The target is a BLUF domain-containing protein from Gammaproteobacteria. The site is a patch of helices and adjoining loops that mixes hydrophobic and charged side chains, and the binder is a nanobody.

Target sequence: MYLTRIIYCSELASEANKDFIINEDIISNILAVSRRNNAINNISGMLLYSGNYFLQCLEGSRLDVNKTYNRILLDPRHNNAILLEYGEIIQRDFSAWNMGYAGGIDIKEIIQAYSVGSDFSPYYMSGKSALNLLKALKNVAS

Starting nanobody: DVQLVESGGGLVQPGGSLRLSCAASESSIEDYAMAWYRQGPGEQRELVAVIYQDDYKSYADSVKGRFTISRDNAKNMVYLLMSNLRPEDTAVYYCNRFRGGPWGQGTQVTVSS

Here is the predicted structure of the unmutated complex.
């Protein structure tokens, strides 16, 4: 059995904003359902939302991680999903969470340490940098 | 490709209720955001409600508090419960993948005294 990790980034869909306002209620609902589904499927991970960008890691069996990623790709609330890393791992890094979440004022300095410019731009991050950013967020994740 | 068949429309008095059903075949809907749209006479089709893969729901302002979208993935069904209906809710109602196509025949809802 292979433990698999994916790390991907995406951006908030502008069409979703036209139909309704993205707010903390939407994020809270996404997290609640993700945590429930990931518990059932033995998936762990971390989600960062900042500057209208998503950065997410999923860890679990090869089958379950791929099924979950495919469902994520079909979600119209985000666009332009790009894989930053996909591969086998020996051990989980985010086993404490079915889905950890980082977003808010405490993450600003942490994000700056991994940014080339002044703003968060995950599309220009290596998979290694993205993983290290997500691991650094473990101390402030909810 | 998924095929979608709408049903449950009819004639109802103002203040009444209807439950629309959308039966999907050929493909499962569980991985897709699903939506109800409506088109009144001489009007463009408009979004009424969306239900996302995680059961998050969003509604047009004109129907908030009166309509409820839901889904049953095991039965491959989407529903729209319409309450406190008004004459301006009169339209042909369509079910589809959110921002998908092609369109089915829809189901007529007529709200009239």
């Amino acid at each position: 059995m292979y433990l698999t990790r994916i790390i991907y980034c995406s951006e908030l869909a502008s069409e979703a904003n036209k139909d309704f306002i993205i707010n903390e209620d939407i994020i809270s609902n996404i997290l609640a359902v993700s945590r429930r589904n990931n518990a059932i499927n033995n998936i762990s991970g971390m989600l960062l939302y900042s500057g209208n960008y998503f950065l997410q890691c999923l860890e679990g069996s090869r089958l379950d991680v791929n099924k979950t990623y495919n469902r994520i790709l079909l979600d119209p609330r985000h666009n332009n999903a790009i894989l930053l890393e996909y591969g086998e791992i020996i051990q989980r890094d985010f086993s404490a969470w079915n889905m950890g979440y980082a977003g808010g004022i405490d993450i600003k300095e942490i994000i700056q340490a991994y940014s080339v410019g002044s703003d968060f731009s995950p599309y220009y991050m290596s998979g290694k940098s993205a993983l290290n950013l997500l691991k650094a967020l473990k101390n402030v994740a909810s | 490709d998924v095929q979608l068949v709408e049903s449950g429309g009819g004639l109802v008095q103002p203040g009444g209720s209807l439950r629309l059903s959308c039966a999907a075949s050929e493909s499962s809907i569980e991985d897709y955001a699903m939506a109800w749209y409506r088109q009144g006479p001489g009007e463009q089709r408009e979004l009424v409600a969306v239900i996302y893969q995680d059961d998050y729901k969003s509604y047009a302002d004109s129907v908030k508090g009166r309509f409820t979208i839901s889904r049953d993935n095991a039965k491959n069904m989407v529903y729209l419960l319409m309450s406190n209906l008004r004459p301006e809710d009169t339209a042909v109602y369509y079910c589809n993948r959110f921002r998908g196509g092609p369109w089915g025949q829809g189901t007529q809802v007529t709200v009239s005294s």

Every structure here is computed, and every effect comes from comparing predicted interfaces, with nothing measured. Numbering runs sequentially along each chain, without an antibody scheme, and residues belong to the binder unless marked as the target's. Each mutant is built on the best design so far, the reference, which is initially the starting nanobody.

## Mutant 1: positions 52, 53, 56

With phenylalanine in place of both Tyr52 and Tyr56, and glutamate in place of Gln53, we'd expect far weaker binding than the reference's. In the reference, these CDR2 residues cover much of the site: Tyr52 lies against target Pro76 and Arg77, Tyr56 against target Ile26 and Asn29, and Gln53 hydrogen-bonds to the target's Leu74 backbone. The mutant cannot be placed reliably. Losing the hydroxyls could matter, as could putting a negative charge beside target Asp75.

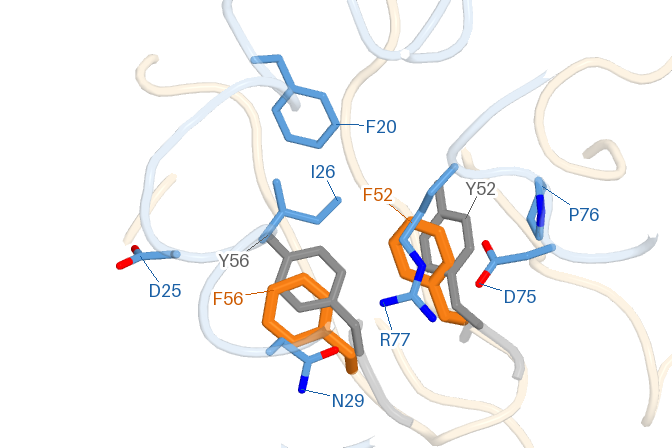
Phenylalanine in place of Tyr52 and Tyr56 near target Ile26, Asn29, Pro76 and Arg77, with old side chains gray, new ones orange and target residues blue. Each close-up shows one of several predicted models, with close polar atoms joined by dashes; some don't hold up in repeat predictions, and the text doesn't count them.

## Mutant 2: positions 53, 98

If the binder takes on methionine in place of Gln53 and glycine in place of Phe98, its engagement will likely be preserved, so the reference stays. Met53 trades the hydrogen bond for packing against target Leu74, while glycine gives up CDR3's contact with target Pro76. The binder shifts, breaking Arg99's salt bridge to target Glu15 but bringing Ala35 and Tyr37 onto target Phe20 and Leu47 onto target Ile22. These changes may cancel out.

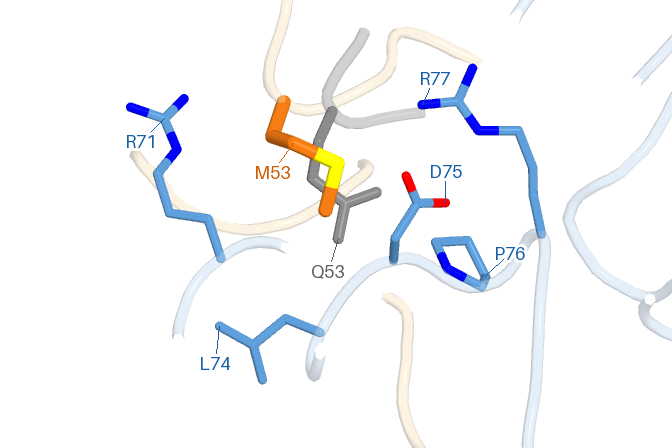
Methionine in place of Gln53, near target Leu74 and Asp75.

## Mutant 3: positions 32, 53, 56

Leucine in place of Tyr32, tyrosine in place of Gln53 and alanine in place of Tyr56 are predicted to make binding worse. No dependable pose emerges. The rings that met target Leu74, Ile26 and Asn29 are gone, so lost packing is a plausible cause.

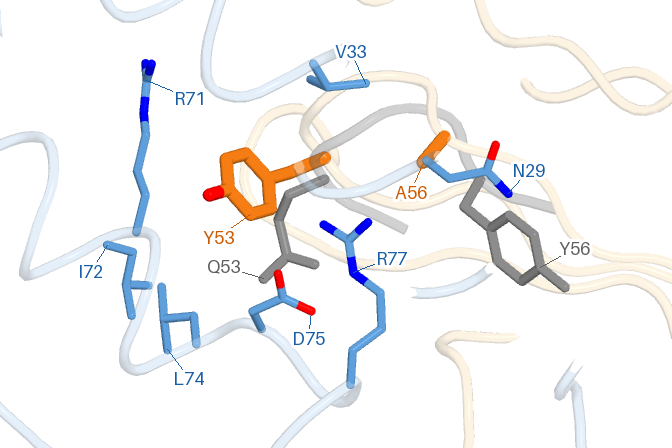
Tyrosine in place of Gln53 and alanine in place of Tyr56, near target Asn29, Arg71 and Asp75.

## Mutant 4: positions 33, 56, 98

Once tyrosine is in place of Ala33, alanine in place of Tyr56 and arginine in place of Phe98, the modelled grip is far looser. Ala33 and Phe98 both touch target Pro76 in the reference. The new arrangement is uncertain, but bulk and charge may suit that nonpolar ring poorly, and Tyr56's packing is again removed.

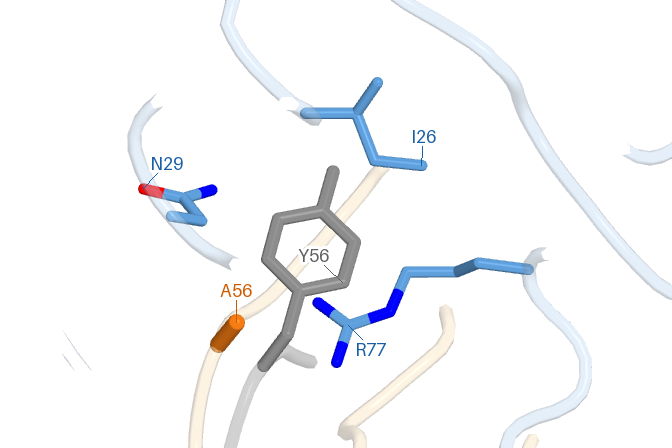
Alanine in place of Tyr56, near target Ile26 and Asn29.

## Mutant 5: positions 33, 58

For leucine in place of Ala33 and tyrosine in place of Ser58, we'd expect far weaker binding. The small originals sit against target Pro76 and Phe20, respectively. Crowding is a reasonable guess, though there is no trustworthy structure to show where.

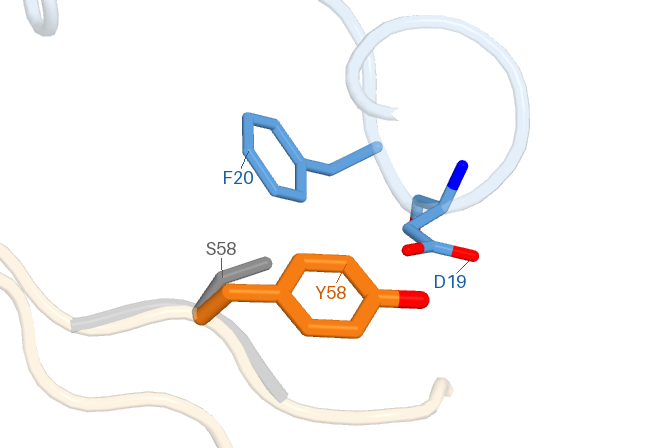
Tyrosine in place of Ser58, laid onto the reference's pose near target Asp19 and Phe20.

## Mutant 6: positions 31, 99

If the binder takes threonine in place of Asp31 and alanine in place of Arg99, engagement will likely be impaired. In the reference, Asp31 pairs with target Arg71 and Arg99 with target Glu15. Neutral replacements can form neither salt bridge, which may be why no clear pose is found.

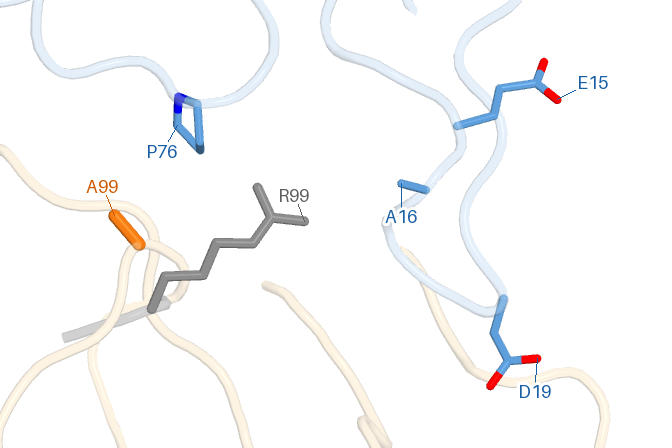
Alanine in place of Arg99, near target Glu15.

## Mutant 7: positions 52, 53, 58

Isoleucine in place of Tyr52, alanine in place of Gln53 and asparagine in place of Ser58 make predicted binding worse. The new contacts, including any with target Phe20, are unresolved. Branched isoleucine probably covers target Pro76 and Arg77 less well than a flat ring, and alanine lacks glutamine's hydrogen-bonding amide.

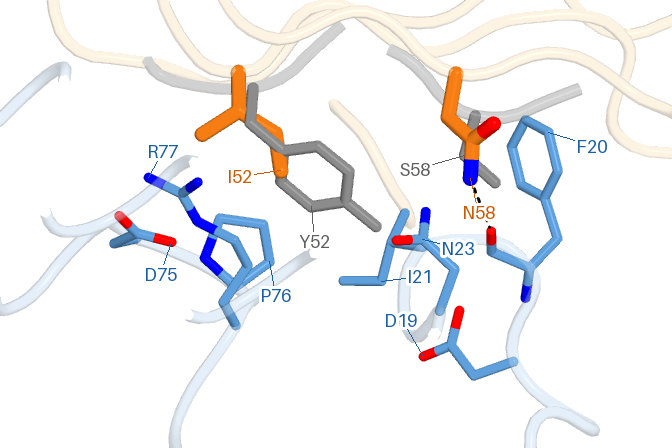
Isoleucine in place of Tyr52 and asparagine in place of Ser58, near target Phe20, Pro76 and Arg77.

## Mutant 8: positions 53, 98

With isoleucine in place of Gln53 and leucine in place of Phe98, the binder is expected to grip far more loosely. It finds no convincing position. Methionine and glycine were tolerated at these same positions, so branched side chains may fit poorly along target Leu74 to Pro76.

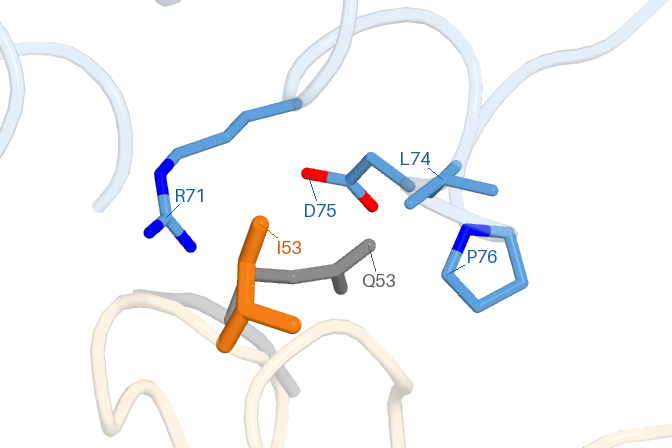
Isoleucine in place of Gln53, near target Leu74 and Asp75.

## Mutant 9: positions 32, 53

For histidine in place of Tyr32 and tryptophan in place of Gln53, we'd expect binding on par with the reference, which is kept. His32 still rests on target Leu74. Trp53 loses the backbone hydrogen bond but reaches target Asn37 and Arg71 and hydrogen-bonds to target Asp75, so there appears to be room for a large ring.

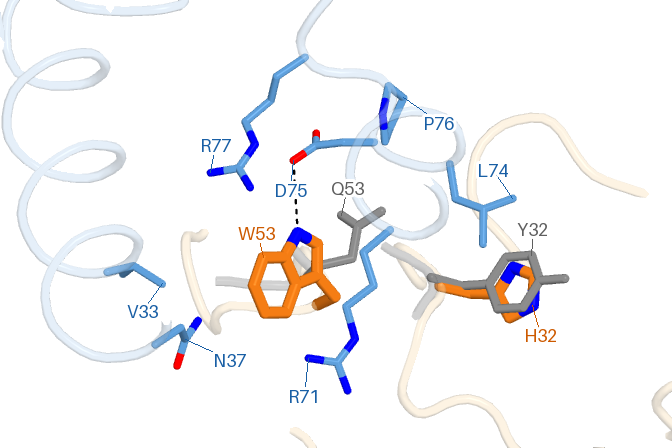
Tryptophan in place of Gln53 and histidine in place of Tyr32, near target Asn37, Arg71, Leu74 and Asp75.

## Mutant 10: positions 50, 53

If the binder takes isoleucine in place of Val50 and tyrosine in place of Gln53, engagement will likely be enhanced. Valine had no steady contact, whereas isoleucine, one carbon larger, reaches target Phe20. Tyr53 gives up the backbone hydrogen bond and lies against target Arg71 and Asp75. Either gain in packing could be responsible, and both replacements enter the new reference.

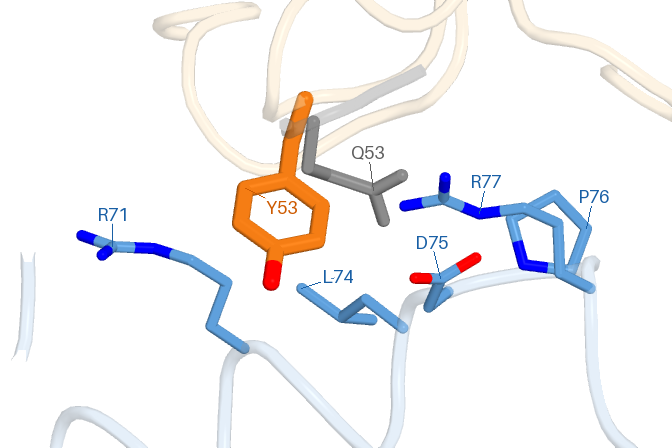
Tyrosine in place of Gln53, near target Arg71 and Asp75.

## Mutant 11: positions 52, 53

Leucine in place of Tyr52 and isoleucine in place of Tyr53 make computed binding far worse. The rings covering the target's Arg71 and Asp75 to Arg77 disappear, and no reliable pose remains. Aromatic faces can lie flat against proline and arginine, which branched side chains probably imitate poorly.

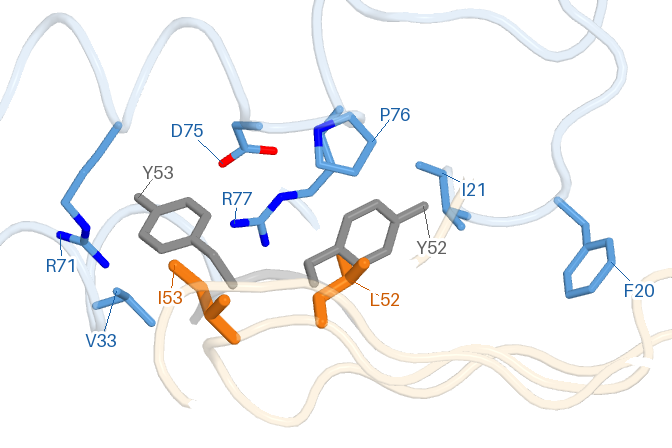
Leucine in place of Tyr52 and isoleucine in place of Tyr53, near target Arg71, Pro76 and Arg77.

## Mutant 12: positions 32, 99

Once leucine is in place of Tyr32 and phenylalanine in place of Arg99, the predicted grip is far looser. The binder's placement is unclear, but phenylalanine cannot keep the salt bridge to target Glu15. Leucine at 32 has now featured in two losses while histidine was tolerated, hinting that target Leu74 prefers a ring.

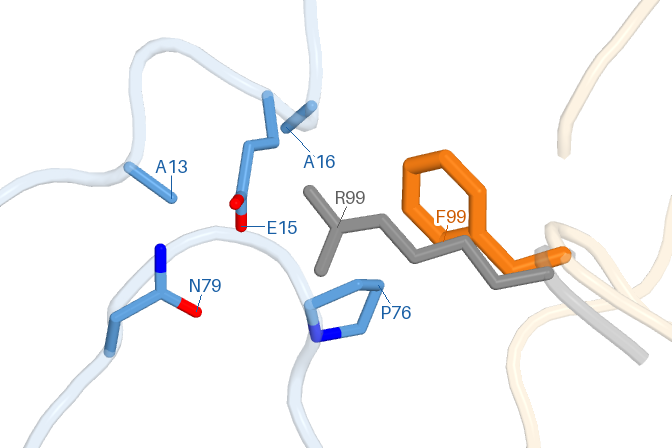
Phenylalanine in place of Arg99, near target Glu15 and Asn79.

## Mutant 13: positions 53, 98

With methionine in place of both Tyr53 and Phe98, we'd expect stronger binding. Met53 contacts target Leu74 and Asp75, and Met98 keeps the contact with target Pro76. Arg99 leaves target Glu15 to hydrogen-bond with the target's Leu73 backbone and lean on its Leu74, while Ala60 meets target Asp19. Flexible methionines may allow this rearrangement, and the mutant becomes the reference.

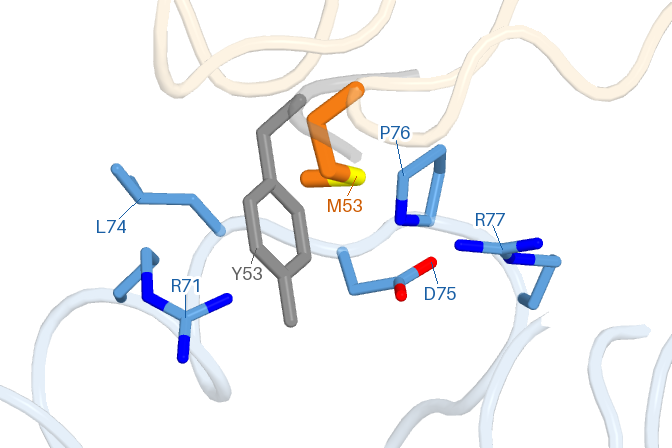
Methionine in place of Tyr53, near target Leu74 and Asp75.

## Mutant 14: positions 50, 98

If the binder returns to valine in place of Ile50 and phenylalanine in place of Met98, engagement will likely be impaired. Val50 only grazes target Phe20. Phe98 touches target Asp19 and Pro76, but the new Ala60 and Arg99 contacts vanish. Since Met53 stays, Ile50, Met98 or both appear to contribute.

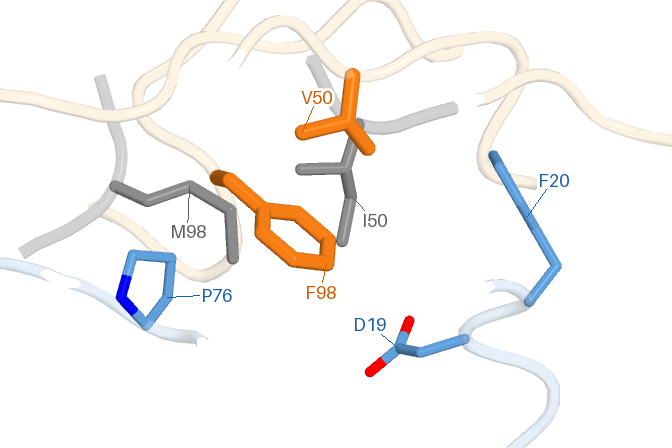
Phenylalanine in place of Met98 and valine in place of Ile50, near target Asp19, Phe20 and Pro76.

## Mutant 15: positions 32, 54, 99

Lysine in place of Tyr32, isoleucine in place of Asp54 and asparagine in place of Arg99 are predicted to make binding far worse. In the reference, Asp54 touches target Val33 and forms a salt bridge with target Arg77, while Arg99 hydrogen-bonds to target Asn79 and the backbone of target Leu73, Asp75 and His78. The mutant has no settled pose. Isoleucine lacks the charge, asparagine probably lacks the reach, and lysine removes the ring beside target Leu74.

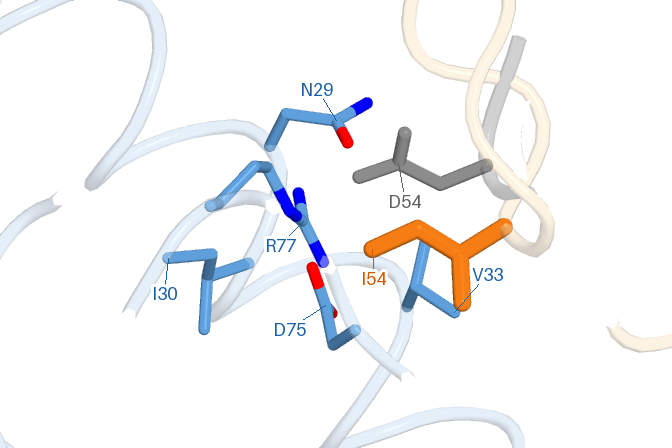
Isoleucine in place of Asp54, near target Val33 and Arg77.

## Mutant 16: positions 53, 58, 59

Once tyrosine is in place of Met53, arginine in place of Ser58 and leucine in place of Tyr59, the modelled grip is tighter. Where serine only touched target Phe20, Arg58 hydrogen-bonds to the backbone of target Asp19, Phe20 and Ile21 and lies along the target's Phe20 and Ile26. Tyr53 meets target Arg71, position 59 remains marginal, and Ala60 loses target Asp19. Arginine's reach and hydrogen-bond donors offer a plausible explanation, though it is never tested alone. All three replacements carry forward.

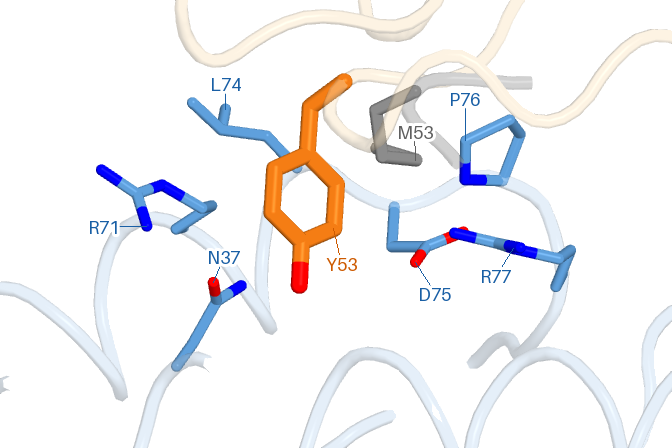
Tyrosine in place of Met53, near target Arg71 and Asp75.

## Mutant 17: positions 31, 52

For tyrosine in place of Asp31 and glutamine in place of Tyr52, we'd expect far weaker binding. No credible pose results, perhaps because the salt bridge to target Arg71 and the ring over target Pro76 and Arg77 go together.

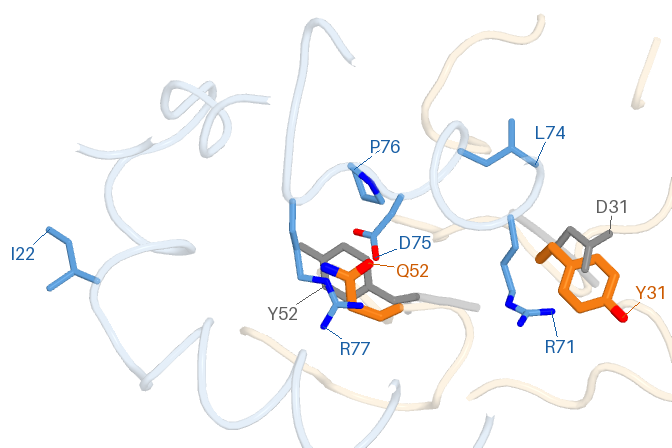
Glutamine in place of Tyr52 and tyrosine in place of Asp31, near target Arg71, Pro76 and Arg77.

## What the predictions favor

The overall best is mutant 16, which has a confidently modelled interface and is predicted to bind far better than the start. It carries Ile50, Tyr53, Arg58, Leu59 and Met98.

Final sequence: DVQLVESGGGLVQPGGSLRLSCAASESSIEDYAMAWYRQGPGEQRELVAIIYYDDYKRLADSVKGRFTISRDNAKNMVYLLMSNLRPEDTAVYYCNRMRGGPWGQGTQVTVSS

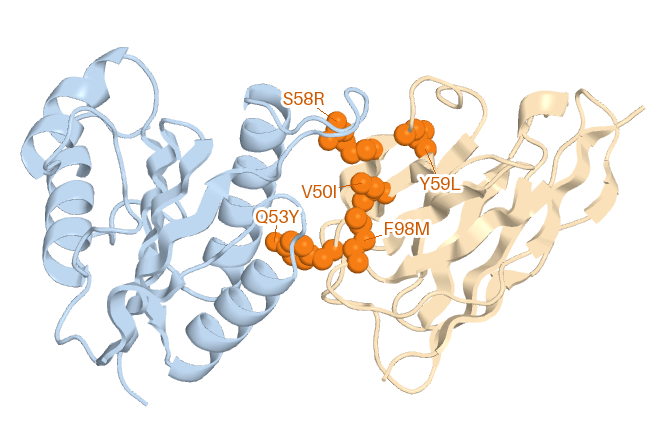
The final complex, with the target pale blue, the binder pale orange and side chains that differ from the start as orange spheres.

The predictions favor surrounding target Pro76 with a small Ala33, an aromatic Tyr52 and a flexible Met98, with rings at 32 and 56 covering target Leu74 and Ile26. Acidic residues at 31 and 54 pair with target Arg71 and Arg77. Hydrophobic Ile50 reaches target Phe20, and arginines at 58 and 99 hydrogen-bond to two stretches of target backbone. Position 53 is more permissive, accepting glutamine, methionine, tyrosine or tryptophan in suitable company.

They disfavor bulk at 33, leucine at 32, isoleucine at 53, replacing Tyr52 or Tyr56, and removing the charges at 31, 54 or 99. Each of those changes came with others, so treat them as patterns across mutants whose individual costs remain uncertain.